Client: The target is large ribosomal subunit protein eL38 from Candida albicans. How does the starting minibinder sit on it?

Target sequence: MAREIKDIKEFVELARRSDIKSAIVKVNAKVNANGKKFKQTKFKVRGSRYQYTLVVNDASKAKKLQQSLPPTLKITNL

Starting design: DENYIIHTITATLKSGAVFEGIFVRKENGDAVESIPFYISGSEKERELIREKLFIAEAILDDDDNIEKVKEYFANN

The predicted pose of the binder on its target:
């Protein structure tokens, strides 16, 4: 079961749950409505029942967020 | 109106565990879901397979390329 989280603070708190052991960071090359390329970063975590996704369209915010994740998470970069 | 893309896969992992199932996504959606028909092995091995399915779903999420998933299973 997949759920989207839209708030970065909510996602960081979610990632601290004891049932969250691993995370995925996937960077996608995208094009905005103006035809300009940007990097979209998806953060995914798996809980016991649901998996959760946060979408970050700002590369510097995505880098800061990855550095803020609990050090206990096994992170897979895609 | 809503069409689904279905990928059928049989994979043998490096551990020797076997996964048979499908990956399902909406043609216009980002969400990918795996549906196992069969997973071999102990509960420990099954949990490892669930973690690999989590990664495989993410590989397909924005790039509907089942060959990348097959490569992932072959190497992991």
């Amino acid at each position: 079961m997949a759920r989207e989280i839209k708030d970065i603070k909510e996602f960081v708190e979610l990632a601290r749950r004891s049932d969250i052991k691993s995370a995925i960071v996937k960077v996608n090359a995208k094009v905005n409505a103006n035809g300009k390329k940007f990097k979209q970063t998806k953060f995914k975590v798996r809980g016991s029942r649901y998996q959760y996704t946060l979408v970050v369209n700002d590369a510097s915010k995505a880098k800061k967020l990855q550095q803020s994740l609990p050090p206990t998470l096994k992170i897979t970069n895609l | 109106d809503e069409n689904y893309i279905i990928h059928t896969i049989t994979a043998t992992l490096k551990s020797g565990a076997v996964f048979e199932g499908i990956f399902v996504r909406k043609e216009n959606g980002d969400a990918v879901e795996s549906i196992p028909f069969y997973i071999s092995g102990s509960e420990k091995e099954r949990e490892l397979i669930r973690e690999k399915l989590f990664i495989a779903e993410a590989i397909l999420d924005d790039d509907d390329n089942i060959e990348k998933v097959k490569e992932y299973f072959a190497n992991n």

Consultant: Every structure and outcome here is computed, and none comes from a binding measurement. The binder lays its first helix across the target's strands. Binder F54 rests against target I24, K44, V45, R46 and Q51. Binder I55 and A58 also cover target I24, binder I59 meets target L78, and both A58 and I59 form backbone hydrogen bonds with target K26.

Acidic side chains surround this patch. Binder E47 and E51 form salt bridges with target R46, while E51 hydrogen-bonds to target S22 and binder E57 to target Q51. In the binder's loops, D30 pairs with target K42, D61 with target K42 and K44, and D62 with target K30 and K42.

Client: What does E51->S/I55->L do to the binder?

Consultant: It is predicted to bind worse. Leucine keeps target I24 and also reaches T76 and L78, but the short, neutral serine gives up the salt bridge to target R46 and the hydrogen bond to S22. That loss may outweigh the added packing, though the two mutations are not separated.

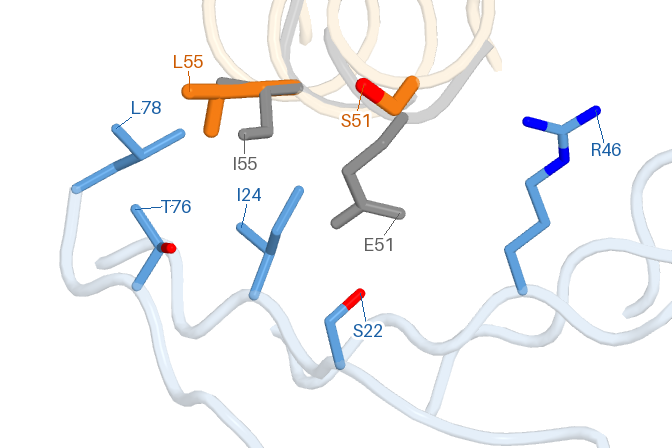
E51->S/I55->L near target S22, I24, R46, T76 and L78, with old side chains gray, new ones orange and target residues blue. These views use one predicted model apiece and draw its polar contacts as dashes; the text follows the consensus of the predictions, so the two can differ.

Client: And I22->T/E33->P/E51->D, again on the starting design?

Consultant: Predicted affinity falls. Aspartate keeps the bridge to target R46 and adds one to K74, but loses S22. Binder position 22 is off the interface. Proline lands in a binder strand, where its lack of a backbone NH could disturb the sheet, so aspartate need not be the cause.

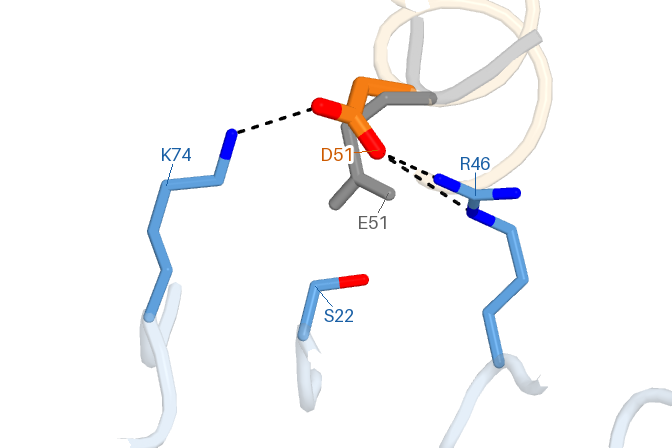
E51->D beside target S22, R46 and K74.

Client: How about A11->I/I49->L/E57->Q?

Consultant: Predicted binding is about the same, so the starting design stays. Binder positions 11 and 49 make no lasting target contact, and glutamine only grazes target Q51 where glutamate made a hydrogen bond. That bond may contribute little.

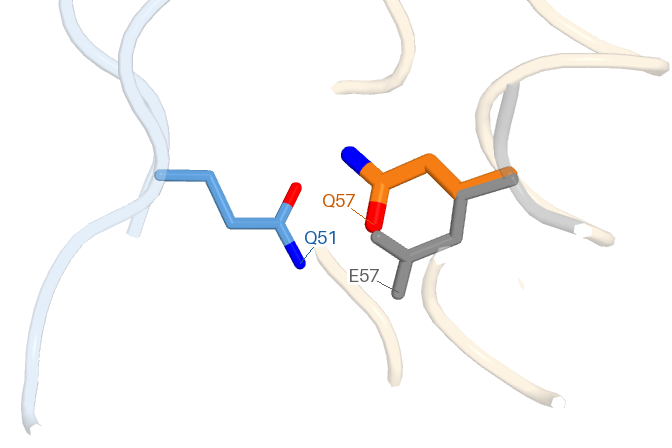
E57->Q beside target Q51.

Client: What comes of T8->I/E51->D/D61->E?

Consultant: It ties with the starting design in silico and is not kept. Binder D51 bridges to target R46 and K74, and binder E61 still pairs with target K42 and K44, while position 8 is off the interface. Preserving both negative charges may explain the tolerance.

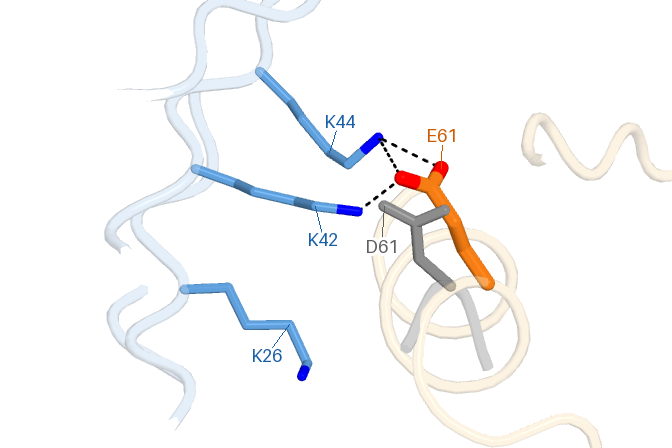
D61->E with target K26, K42 and K44.

Client: What about V32->P alone?

Consultant: Predicted affinity rises, making this the best design so far. Valine only brushed target Q51, and proline has no stable target contact. Elsewhere, binder D61 gains a hydrogen bond to target N28, while binder I59 and D62 lose their links to target K26 and K42, respectively. Proline restricts the backbone and may steady this loop, but the contacts offer no clear explanation.

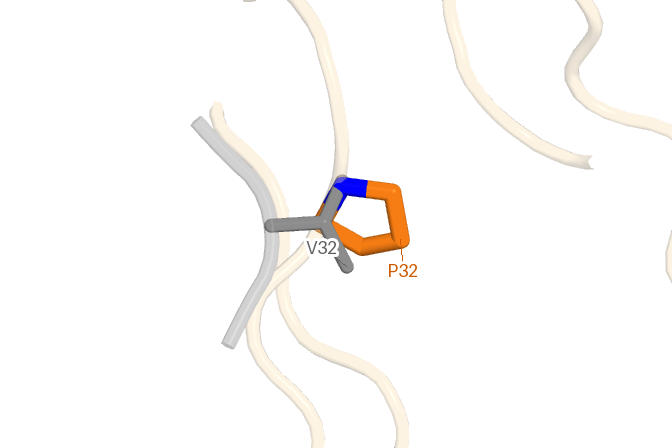
The binder site of V32->P.

Client: With P32 carried forward, what does V69->L do?

Consultant: This design underperforms in silico. Neither side chain, in the binder's second helix, engages the target, yet binder D30 loses its bridge to target K42. The larger leucine may shift the binder's own packing.

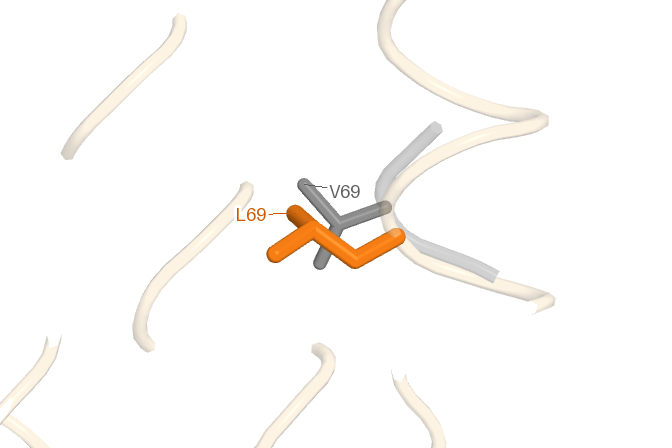
The binder site of V69->L.

Client: And D62->R?

Consultant: It is predicted to bind far worse. Aspartate in this loop lay against target N28 and paired with K30, whereas with arginine the binder cannot be placed reliably. A positive side chain is probably repelled by this lysine-rich part of the target.

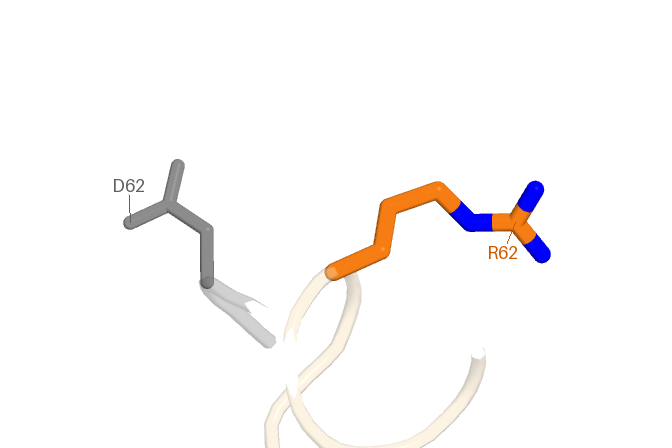
D62->R, with the earlier binder laid onto the new pose.

Client: How does A31->E/E47->D fare?

Consultant: Predicted affinity drops. Binder E31 gains a salt bridge to target K44, and binder D47 retains the one to target R46, but binder R50 now sits close to that same arginine. Repulsion there, or crowding of acids in the loops, could be responsible. An added salt bridge does not guarantee a gain.

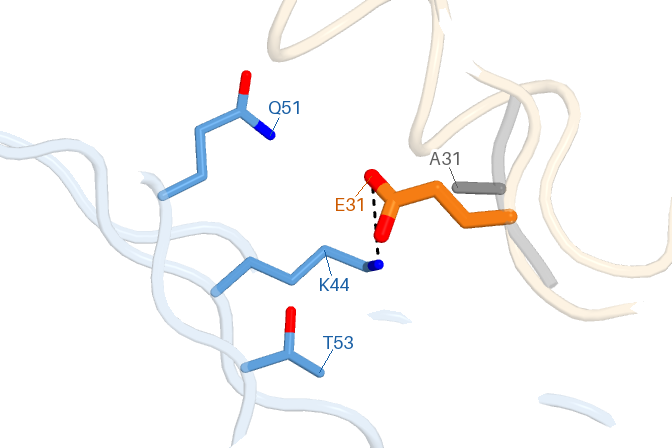
A31->E with target K44, Q51 and T53.

Client: What about I49->L/K52->R?

Consultant: Predicted affinity holds level, and the pair is not kept. Both are conservative changes in the binder's first helix, at positions with no persistent target contact before or after.

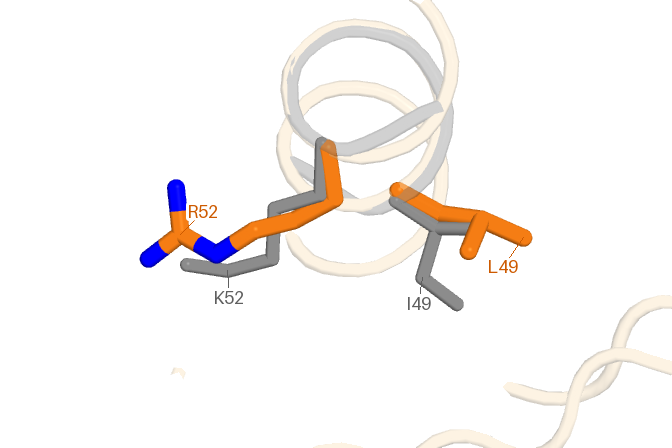
The binder sites of I49->L/K52->R.

Client: And S34->A/F37->R/K52->R?

Consultant: This outperforms the best design so far in silico, and all three mutations join P32. Positions 34 and 37 lie in the binder's third strand. None of the three residues holds a target contact and the interface contacts are unchanged, so they do not explain the gain. K52->R was just part of a neutral pair, which tentatively points to the strand.

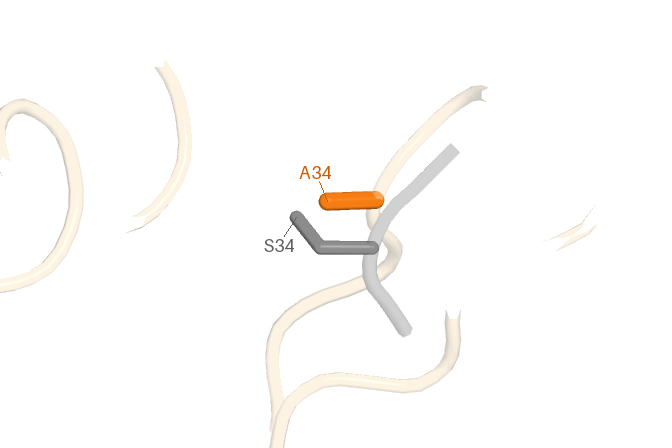
The binder site of S34->A.

Client: On that new background, what does I22->T/E51->D/D61->E do?

Consultant: There is little change in predicted binding, so it is set aside. Binder D51 keeps target S22 and R46, and binder E61 keeps its bridges to target K42 and K44, though it loses the backbone hydrogen bond to K26. Since I22->T and E51->D are tolerated here, E33->P becomes the likelier culprit in the earlier design that combined them.

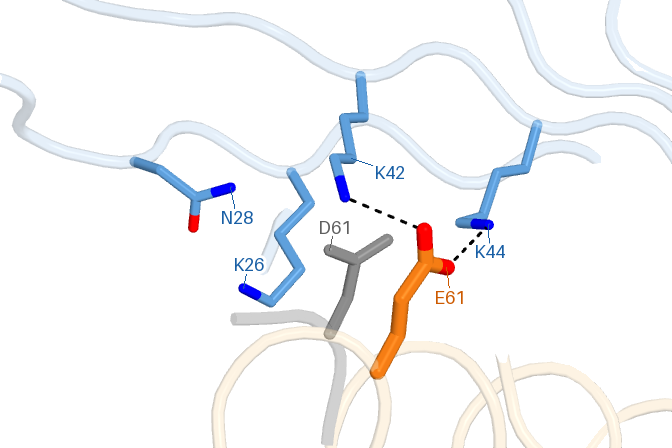
D61->E among target K26, N28, K42 and K44.

Client: What happens with E57->S alone?

Consultant: It is predicted to bind about equally well, and E57 stays. Serine loses the hydrogen bond to target Q51, which is more direct evidence that this bond is dispensable.

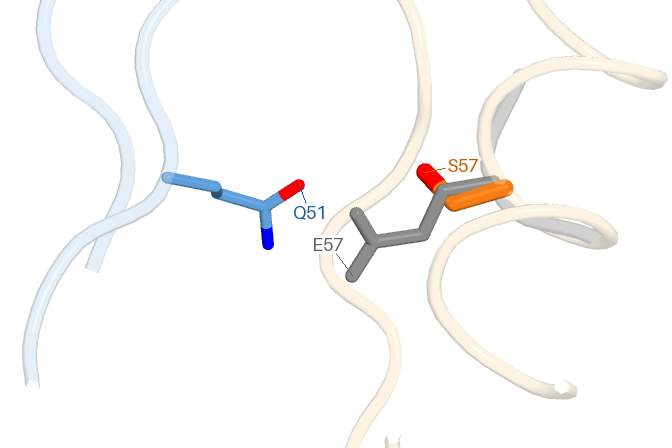
E57->S beside target Q51.

Client: And D30->L/I59->Q/D61->E?

Consultant: Predicted affinity falls steeply. Leucine cannot replace the salt bridge to target K42. Polar glutamine only skims target K26 and L78, where isoleucine had a backbone hydrogen bond and hydrophobic packing, and binder D62 loses its bridge to target K30. D61->E has appeared in neutral designs, so suspicion falls on the other two mutations, singly or together.

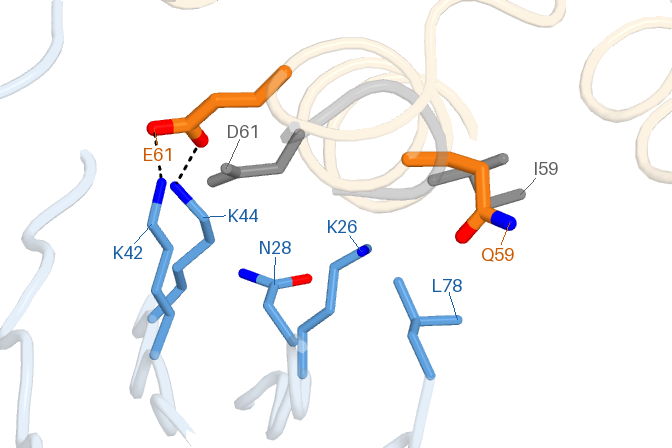
I59->Q/D61->E with target K26, N28, K42, K44 and L78.

Client: How about Y38->F/I66->Y?

Consultant: The design is predicted to bind better, and both mutations are carried forward. Position 38 is in the binder's third strand and 66 in its second helix, and neither has a lasting target contact. Binder D61 gains packing against target K26. An adjustment within the binder's fold is plausible, but neither mutation can be credited alone.

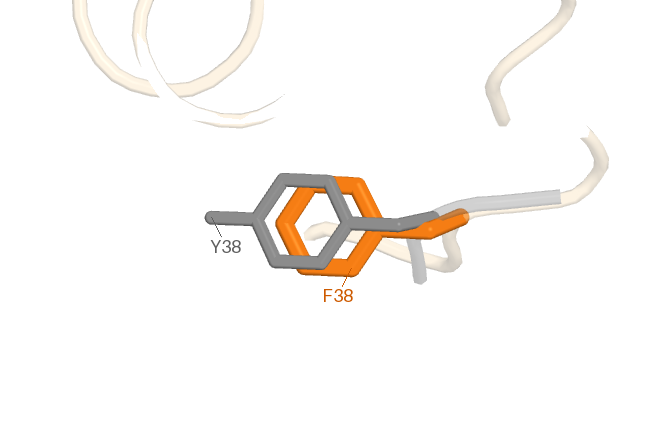
The binder site of Y38->F.

Client: What does D1->G/E51->D/E57->T give?

Consultant: It matches the best design so far in silico without replacing it. Binder D51 again holds target S22 and R46, threonine makes only glancing contact with target Q51, and binder position 1 is off the interface. Either acid seems to serve at 51.

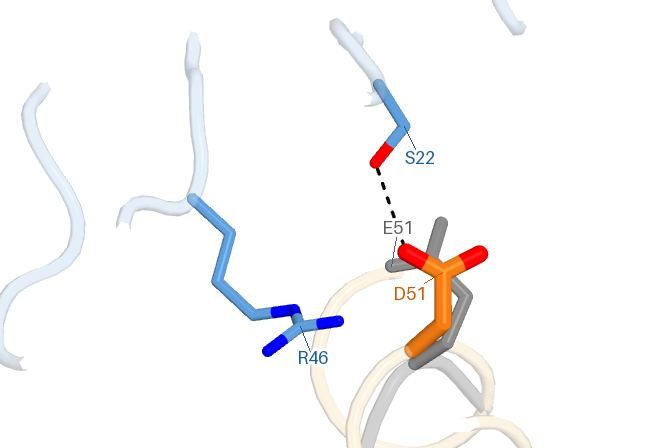
E51->D beside target S22 and R46.

Client: And A34->F/R37->F/L48->E?

Consultant: Predicted affinity hardly moves, so these are not adopted. None of the three engages the target directly, though binder F54 picks up target S22 and A23. Restoring F37 and replacing A34 carries no net cost here, so neither A34 nor R37 looks indispensable.

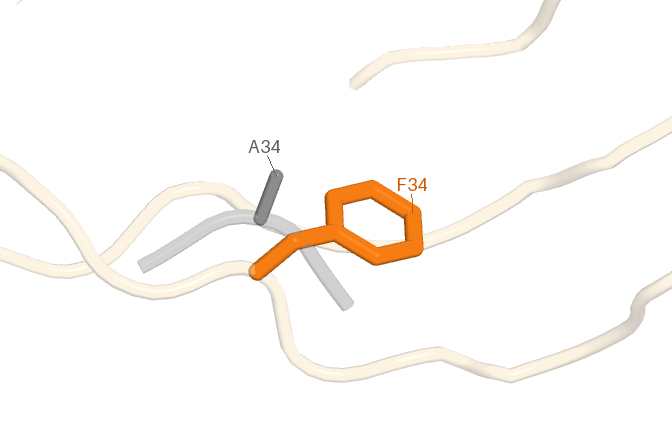
The binder site of A34->F.

Client: What about F54->M/I55->L/I59->H?

Consultant: It underperforms badly in silico. The original side chains formed the hydrophobic face over target I24, V45 and L78, and without them no reliable binding arrangement emerges. Methionine lacks the broad aromatic ring and histidine is more polar than isoleucine, so the patch probably fits poorly, though each mutation's share is unknown.

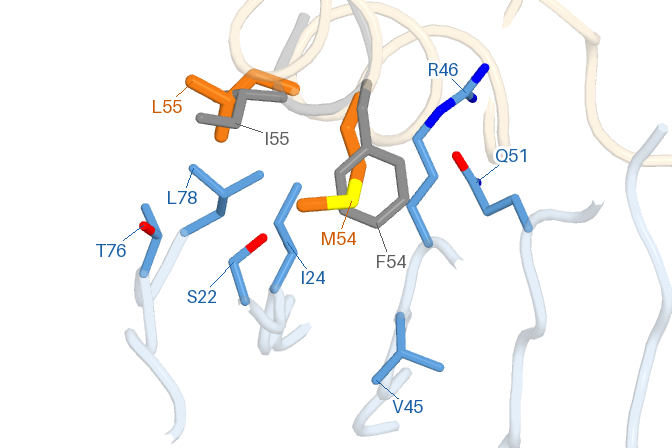
F54->M/I55->L with target S22, I24, V45, R46, Q51, T76 and L78.

Client: How does E57->Q/N65->S fare?

Consultant: It is predicted to bind much worse. Glutamine still hydrogen-bonds to target Q51, and binder loop position 65 has no stable target contact. Elsewhere, binder D30 loses target K42, binder I59 loses target L78, and binder D61 loses its backbone bond to target K26. Because glutamine, serine and threonine at 57 all appeared in neutral designs, N65->S may be reshaping the loop, although it is never tested alone.

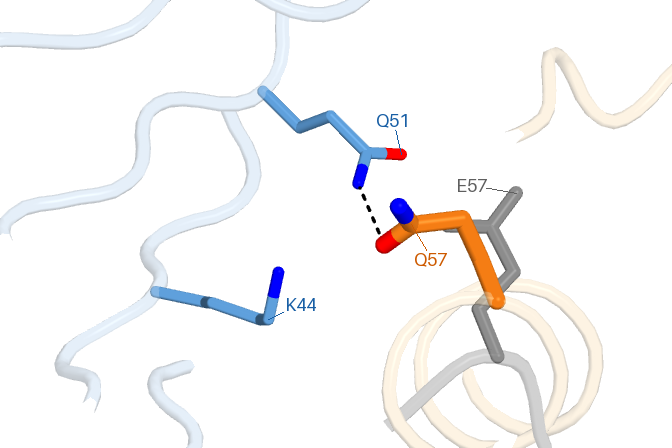
E57->Q with target K44 and Q51.

Client: Which design is best overall?

Consultant: It is the one carrying V32->P/S34->A/F37->R/Y38->F/K52->R/I66->Y, which is predicted to bind far better than the start and has a confidently modelled interface.

Final design: DENYIIHTITATLKSGAVFEGIFVRKENGDAPEAIPRFISGSEKERELIRERLFIAEAILDDDDNYEKVKEYFANN

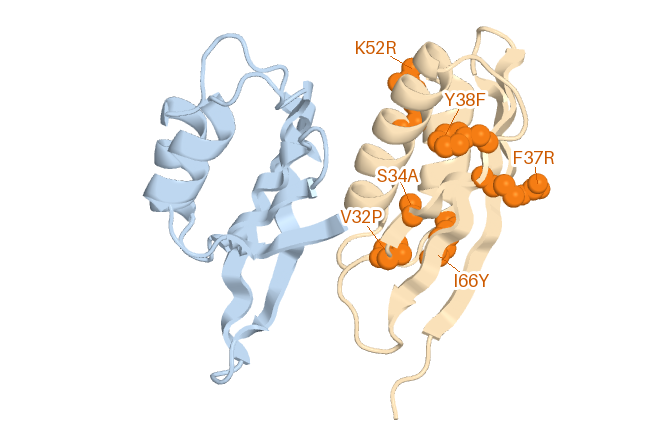
The whole final complex, with the target pale blue, the binder pale orange and side chains that differ from the start as orange spheres.

Client: So what does this target want from a binder?

Consultant: The predictions favor a hydrophobic helix face ringed by acids. At the center, binder F54, I55, A58 and I59 cover target I24, V45 and L78 and the neighboring side chains of K44 and R46. Around them, binder E47 and E51 pair with target R46, and binder D30, D61 and D62 meet target K42, K44 and K30. Either acid appears acceptable at binder positions 51 and 61, and the hydrogen bond from 57 is optional.

The predictions argue against a positive charge at binder position 62 and, less cleanly because the mutations came in groups, against removing the acids at 30 or 51, replacing the ring at 54 or making 59 polar. Every retained mutation lies outside the steady contacts, so the favored approach is to preserve this interface and vary the supporting loops, strands and helices. That takes care, since even V69->L, away from the target, lowers predicted affinity.